Designing a minibinder against a bacterial HicB-like antitoxin domain

The target was a bacterial HicB-like antitoxin of toxin-antitoxin system domain-containing protein.

Target sequence: MLITFKLEKDGKKWHAFCPELEGCHTFGATKEEALKNLKDAVMLYMEDEIENQSMKAVITVVELHKKASHV

Starting minibinder: SILRRLQAIILPVVRSLVKAGAKRLDALIADPRITPKDRDLAQRLKKRLGFVGENAVRSVKAGRDLPEVVKDYMAGFNFVMRRMRNIENRVYN

The two are predicted to dock like this:
Amino acid sequence: MLITFKLEKDGKKWHAFCPELEGCHTFGATKEEALKNLKDAVMLYMEDEIENQSMKAVITVVELHKKASHV
Amino acid sequence: SILRRLQAIILPVVRSLVKAGAKRLDALIADPRITPKDRDLAQRLKKRLGFVGENAVRSVKAGRDLPEVVKDYMAGFNFVMRRMRNIENRVYN
Repeated sequence: MLITFKLEKDGKKWHAFCPELEGCHTFGATKEEALKNLKDAVMLYMEDEIENQSMKAVITVVELHKKASHV
Repeated sequence: SILRRLQAIILPVVRSLVKAGAKRLDALIADPRITPKDRDLAQRLKKRLGFVGENAVRSVKAGRDLPEVVKDYMAGFNFVMRRMRNIENRVYN
């Protein structure tokens, strides 16, 4: 999975965002602050994705078991 | 203009929803039943919610395409609300 960090000036603040993650926007008074805030926001998405992938993997194994027993 | 009227409706709604979400997160953070892990998560969600609101307000004032602004806002807002409700279920149930 590709994660891009983009940074642009927005008035007196810096706007940092990740276009691959819908709604993932942060701001900071400096470039460094905006990027740190974006890193934290992306970490929230990654933690959530790992948890959901574990549930998806469990569901997939149950599905395959059902198909194998049908044979 | 119709654009100004839509902006005048959207901004108070965004601000009200962010304020309400922040208040619910503050209640979770202060609840003695919350685990340290969930308190940390609630604090990070509150910070995230602030940025969701700031992006929406800045985007509306900058004259960005309103359907895209609303879509972007809803994605960020719903992420925070879903994670917050999961914490509420653990703390209150």

All structures and outcomes described here were predicted by computer, and none was measured in an experiment.

1. The first candidate carried R58Q. In binder helix 2, R58 formed a salt bridge with target D10, hydrogen-bonded to its backbone, and lay against target F27 and the like-charged K13. The swap was a predicted loss, so the starting design remained the running best. The complex could not be modelled with confidence. Glutamine is shorter and neutral, and probably could not replace arginine's hold on D10.

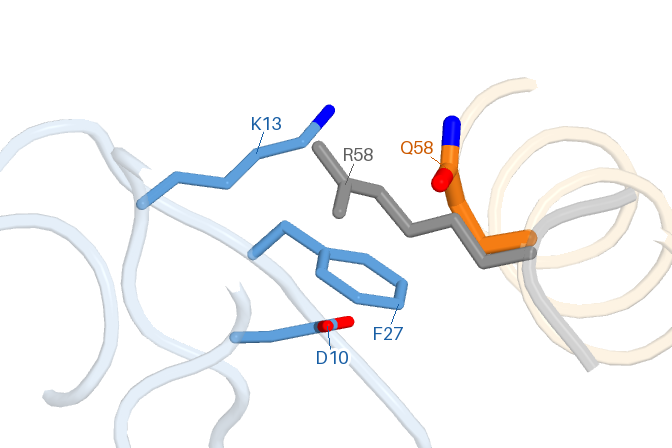
R58Q beside target D10, K13 and F27, with the old side chain in gray, the new one in orange and target residues in blue. Here and below, any dashes link polar atoms that lie close in one sampled model; only those that persist from model to model count as bonds in the text.

2. F51V changed a helix 2 phenylalanine that rested on target T26, F27 and N37. This candidate was a poorer predicted binder than the running best, and no reliable binding arrangement emerged. Valine keeps the hydrophobic character but has much less surface, which suggested that this patch needed the broad aromatic ring.

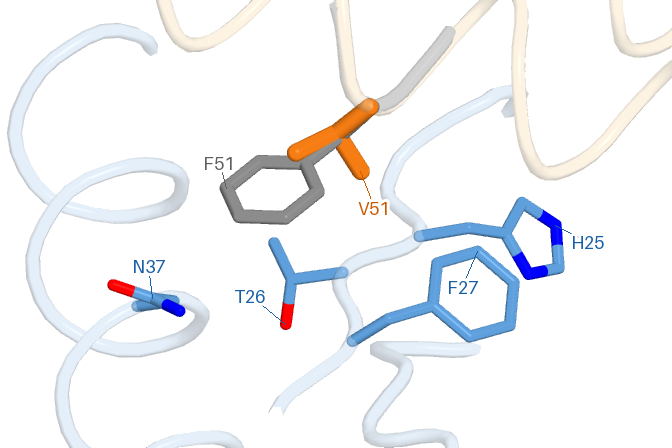
F51V near target H25, T26, F27 and N37, with the variant laid onto the earlier design's pose.

3. In binder helix 3, F79V replaced the ring that covered target L44, Y45 and D48. The modelled interaction got weaker, and the binder's placement became uncertain. A short, branched side chain probably could not reach across to the nonpolar surface that L44 and Y45 presented on the target helix.

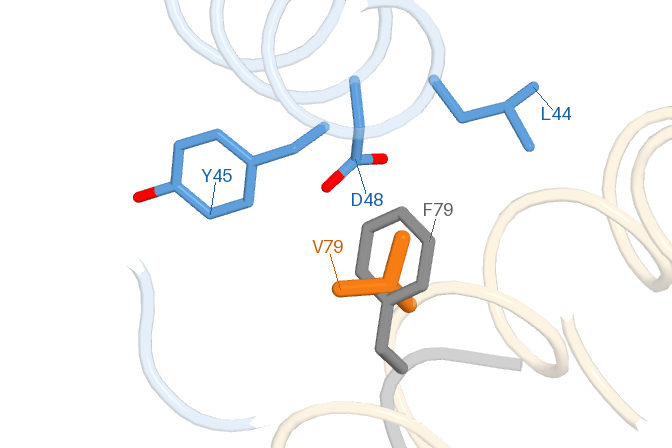
F79V with target L44, Y45 and D48.

4. E54S altered a helix 2 glutamate that paired with target K13 and leaned on target F27. The swap was expected to hurt. No trustworthy pose was found, but serine lacks both the negative charge that suited K13 and the length to lie along F27, and either could have mattered.

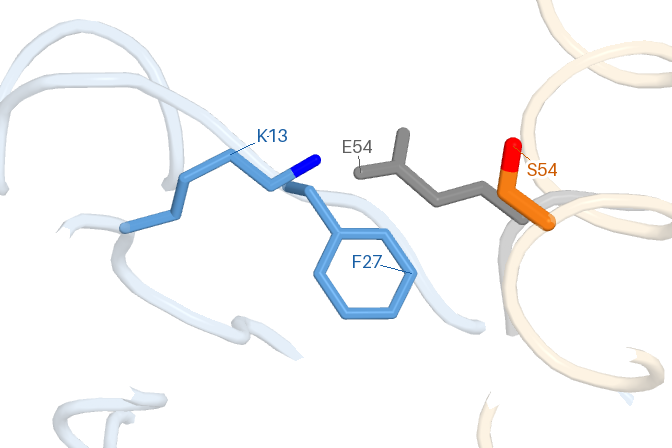
E54S next to target K13 and F27.

5. E54N put asparagine in place of the same glutamate, the partner of target K13 and neighbor of F27. The result was a predicted loss, again without a dependable pose. Asparagine offers more hydrogen-bonding options than serine, yet it too is neutral and shorter than glutamate. Together, the two swaps suggested that polarity alone was insufficient here.

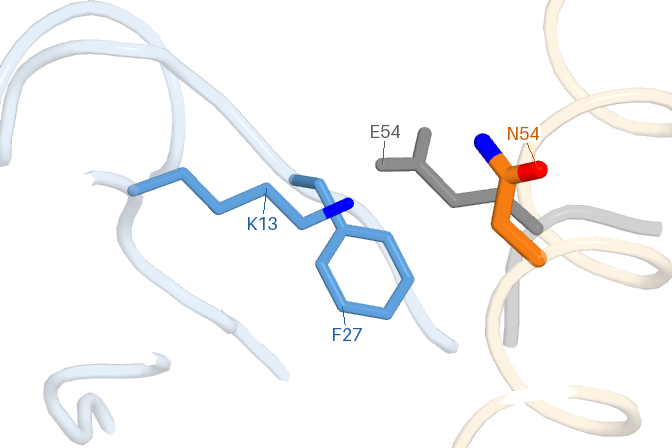
E54N alongside target K13 and F27.

6. The next swap was R83K, in helix 3. Binder R83 lay against target D48, formed a salt bridge with it, and hydrogen-bonded to the backbone of target L44. The candidate was a poorer predicted binder, and its position on the target was unresolved. Since lysine keeps the charge, the likely deficit was arginine's flat guanidinium group, which can donate hydrogen bonds in several directions at once.

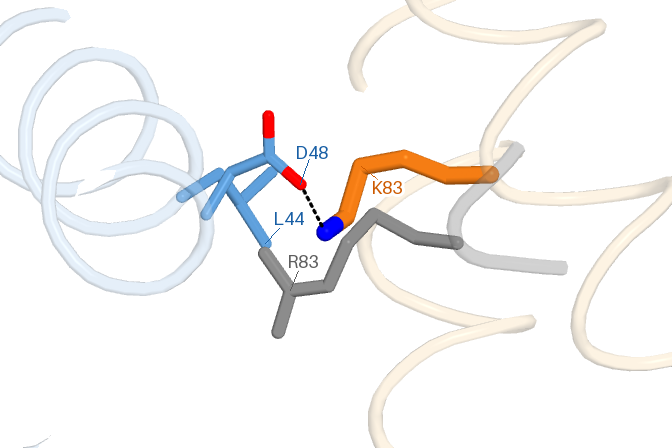
R83K with target L44 and D48.

7. R44L changed a helix 2 arginine that touched target L44 and formed a salt bridge with target E47. The modelled interaction weakened, leaving no well-defined complex. Leucine could in principle suit the neighboring target leucine, but it offers nothing to a carboxylate, so the missing charge pair was a plausible cause.

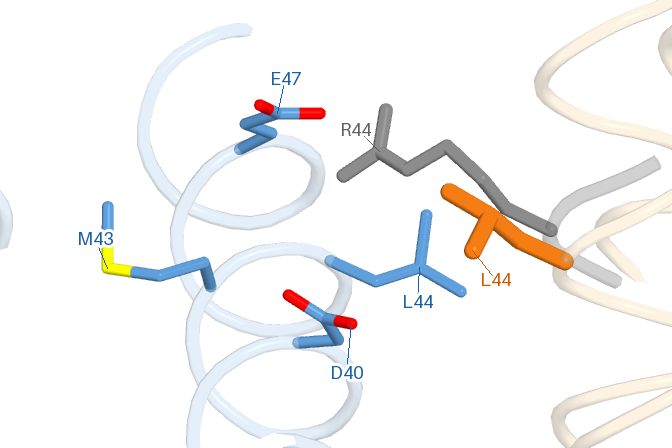
R44L among target D40, M43, L44 and E47.

8. With R83H, histidine replaced the binder arginine that held the side chain of target D48 and the backbone of target L44. This swap was expected to hurt, and the model could not settle on a binding mode. Histidine can hydrogen-bond, but it is shorter and mostly uncharged at neutral pH, so it probably could not serve both partners.

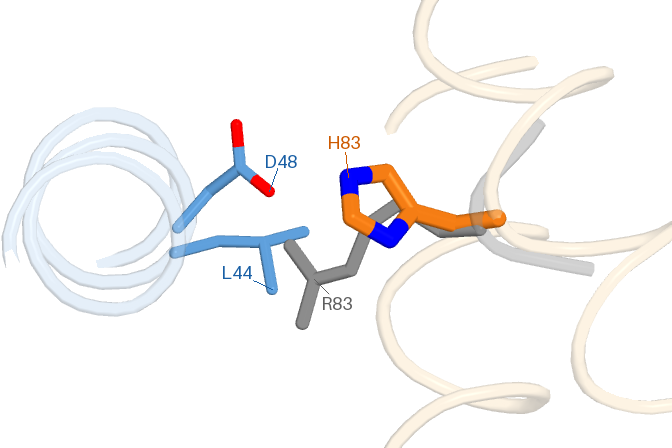
R83H near target L44 and D48.

9. F51D placed an aspartate where the binder's ring had met target T26, F27 and N37. It was a predicted loss, with no credible pose to inspect. Aspartate removes the aromatic surface and brings a charge that is costly to bury beside F27, and both effects may have contributed.

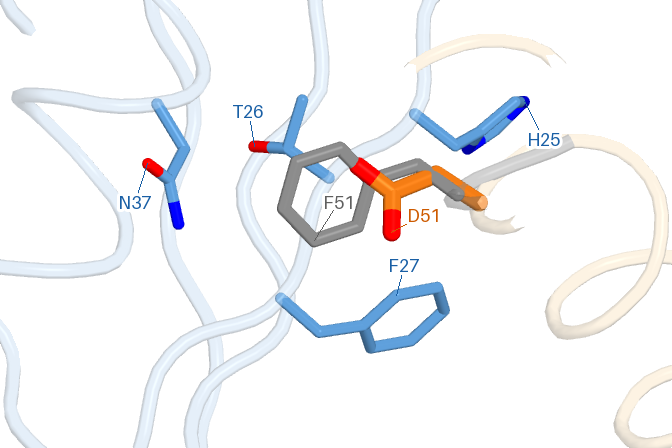
F51D facing target H25, T26, F27 and N37.

10. R44Y returned to the binder arginine that sat against target L44 and paired with target E47. This candidate was a poorer predicted binder and could not be docked with confidence. Tyrosine supplies bulk and a hydroxyl but, like leucine, no positive charge. The pair of results pointed to a preference for a cation on this acidic stretch of the target.

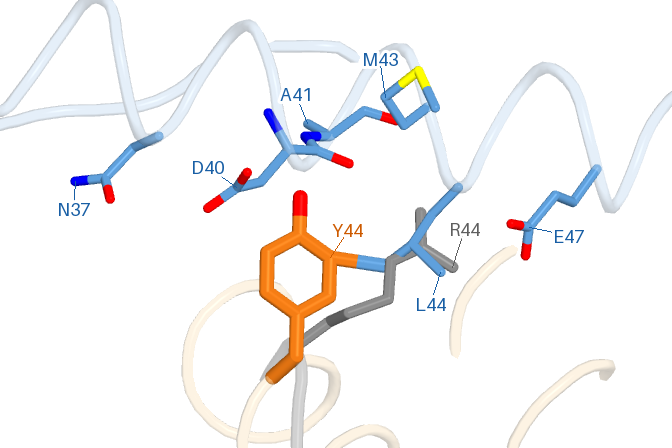
R44Y with target N37, D40, A41, M43, L44 and E47.

11. R82E reversed the charge of a helix 3 residue that formed a salt bridge with target D48. The modelled interaction got weaker, so the starting design was still the running best. The pose was too uncertain to read, but a glutamate facing D48 would be expected to turn attraction into repulsion.

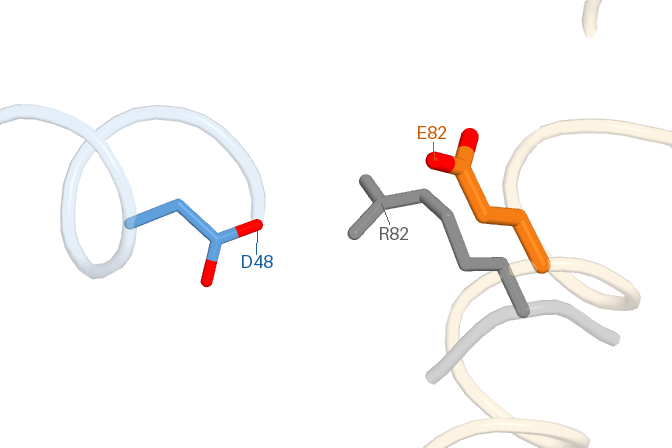
R82E opposite target D48.

12. D72S changed a helix 3 aspartate that hydrogen-bonded to target H25 and to the backbone of target G23. The swap was a predicted gain, and this candidate became the running best. S72 only grazed target E22, G23 and H25. Elsewhere, binder R48 lost its hydrogen bond to target Y45, and binder K71 lost its salt bridge with target E22. These contacts did not explain the gain. One possibility was that removing a negative charge near E22 was worth more than the lost bonds.

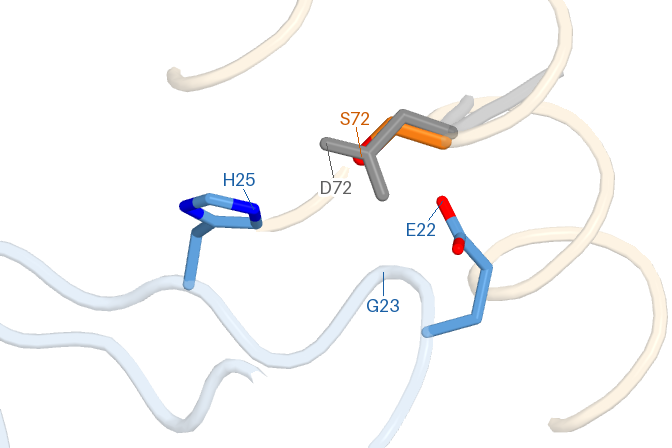
D72S beside target E22, G23 and H25.

13. R48Q was made on top of D72S. In that design, binder R48 in helix 2 hydrogen-bonded to the backbone of target G23 and rested against target L44. The candidate was a better predicted binder and took over as the running best. Q48 kept the contact with L44 and bonded instead to the backbone of target H25, while binder S72 gained a hydrogen bond to H25. A shorter, neutral amide may have fitted this site more comfortably, since arginine had no salt bridge there to offset the cost of confining its charge.

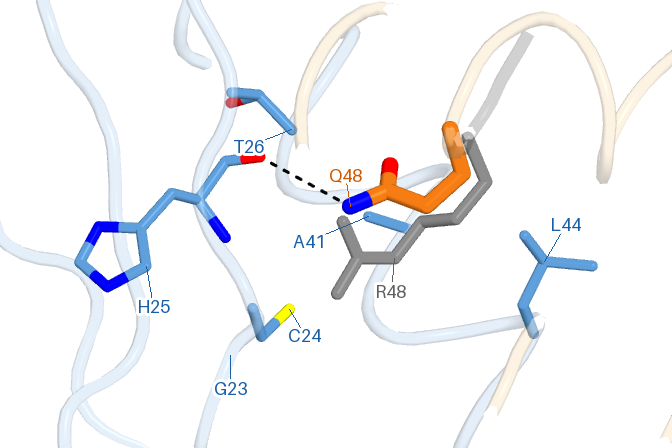
R48Q among target G23, C24, H25, T26, A41 and L44.

14. R64Y altered a binder loop residue that, in the running best, formed a salt bridge with target E8. The outcome was a large predicted loss, and the swap was dropped. Y64 made no lasting contact with the target. Binder R58 also lost its hydrogen bond to the backbone of target D10 and moved away from target K13. The loop arginine may therefore have helped to steady this edge of the interface.

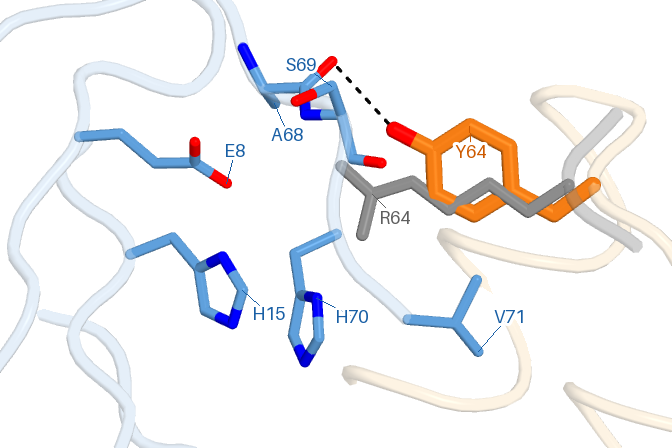
R64Y with target E8, H15, A68, S69, H70 and V71.

15. F51L put leucine in place of the binder phenylalanine lying on target T26, F27 and N37. The modelled interaction became much weaker than that of the running best, and no convincing pose remained. Leucine is larger than valine and just as nonpolar, yet neither substituted for the ring. With the aspartate result, this suggested that the site depended on a flat aromatic shape as well as hydrophobicity.

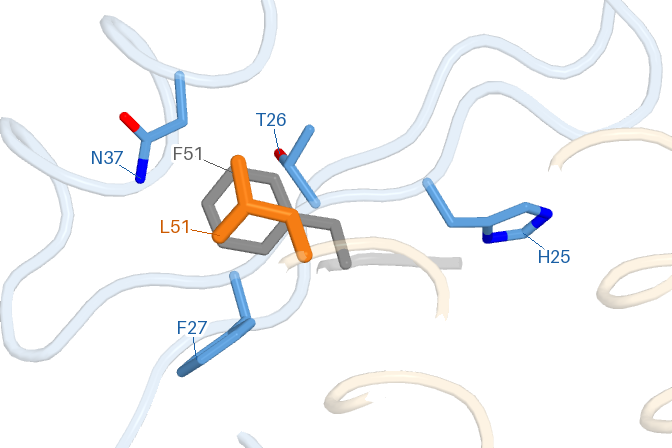
F51L near target H25, T26, F27 and N37.

16. R83L exchanged the binder arginine that still engaged target D48 and the backbone of target L44. The swap was expected to hurt badly. L83 hardly reached D48, and both the salt bridge and the backbone hydrogen bond were gone. A purely hydrocarbon side chain can make neither interaction, which was the likely reason.

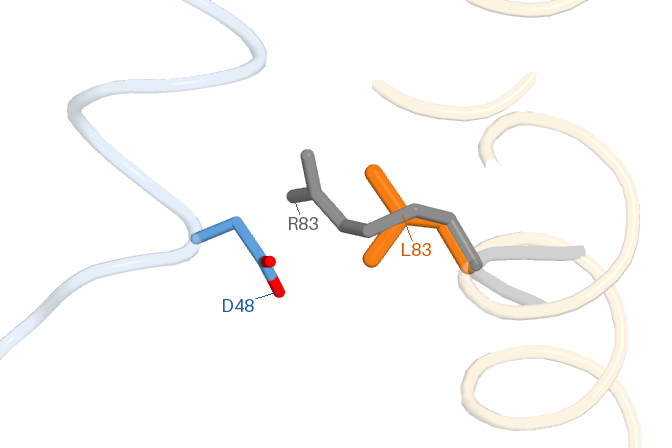
R83L by target D48, with the old binder laid onto the new pose.

17. R83H was tried again, now alongside D72S and R48Q, replacing the same arginine and its links to target D48 and L44. This candidate was a far poorer predicted binder than the running best. H83 touched D48 and hydrogen-bonded to it, but made no salt bridge and no bond to the L44 backbone. Binder Q48 also lost contact with target L44. Taken with lysine and leucine, this implied that the position needed arginine's combination of reach, charge and hydrogen-bond geometry.

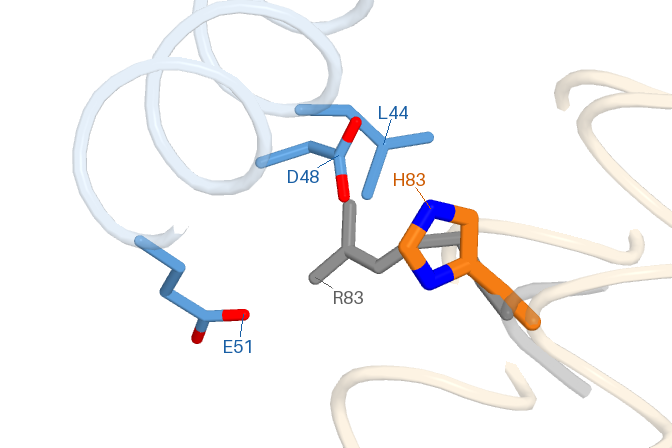
R83H with target L44, D48 and E51.

18. N55F changed a helix 2 asparagine that lay against target H25 and F27. The swap gave a large predicted gain, and the candidate became the running best. F55 kept both contacts and extended to target H15. Binder S72 added hydrogen bonds to target E22 and the backbone of G23, while binder K71 no longer touched E22. H15, H25 and F27 displayed aromatic rings on the target's strands, and a phenyl ring probably covered them better than a small polar amide had.

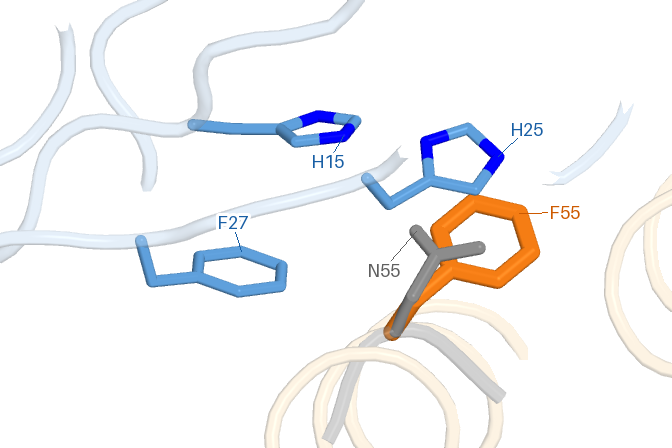
N55F against target H15, H25 and F27.

The best design overall carried R48Q+N55F+D72S. It was a far better predicted binder than the starting design, and its interface was modelled with confidence.

Final minibinder: SILRRLQAIILPVVRSLVKAGAKRLDALIADPRITPKDRDLAQRLKKQLGFVGEFAVRSVKAGRDLPEVVKSYMAGFNFVMRRMRNIENRVYN

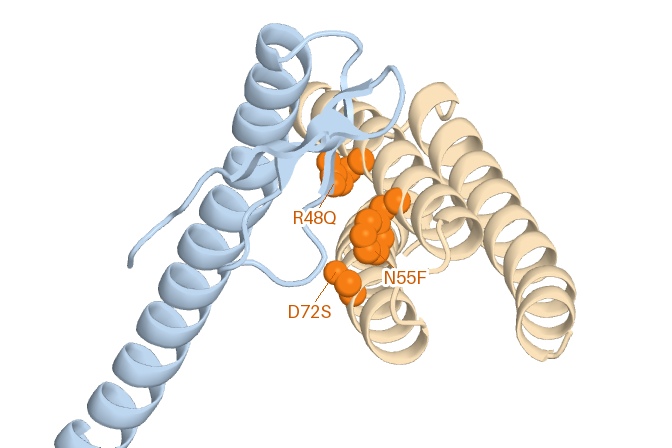
The whole final complex, with the target in pale blue, the binder in pale orange and the side chains that differ from the start as orange spheres.

On the target's strands, the predictions favored aromatic side chains from binder helix 2: F51 over target T26, F27 and N37, and F55 over target H15, H25 and F27. Long charged residues bordered this patch, with binder E54 pairing with target K13 and binder R58 with target D10. Arginine was also preferred to tyrosine at binder position 64, although its salt bridge to target E8 was not among the final design's contacts.

Along the target's acidic helix, the predictions favored a large ring at binder position 79, covering target L44 and Y45, and arginines at binder positions 44, 82 and 83. R44 paired with target E47, R82 with target D48, and R83 with target D48 and E51. Near target E22, G23 and H25, the preference was for neutral hydrogen-bonding residues, with glutamine at binder position 48 and serine at 72 outdoing the longer, charged originals.

The changes to avoid, according to the predictions, were smaller nonaromatic residues at binder positions 51 and 79, removal or reversal of the charges at 44, 54, 58, 64 and 82, and every replacement tried for R83, including lysine.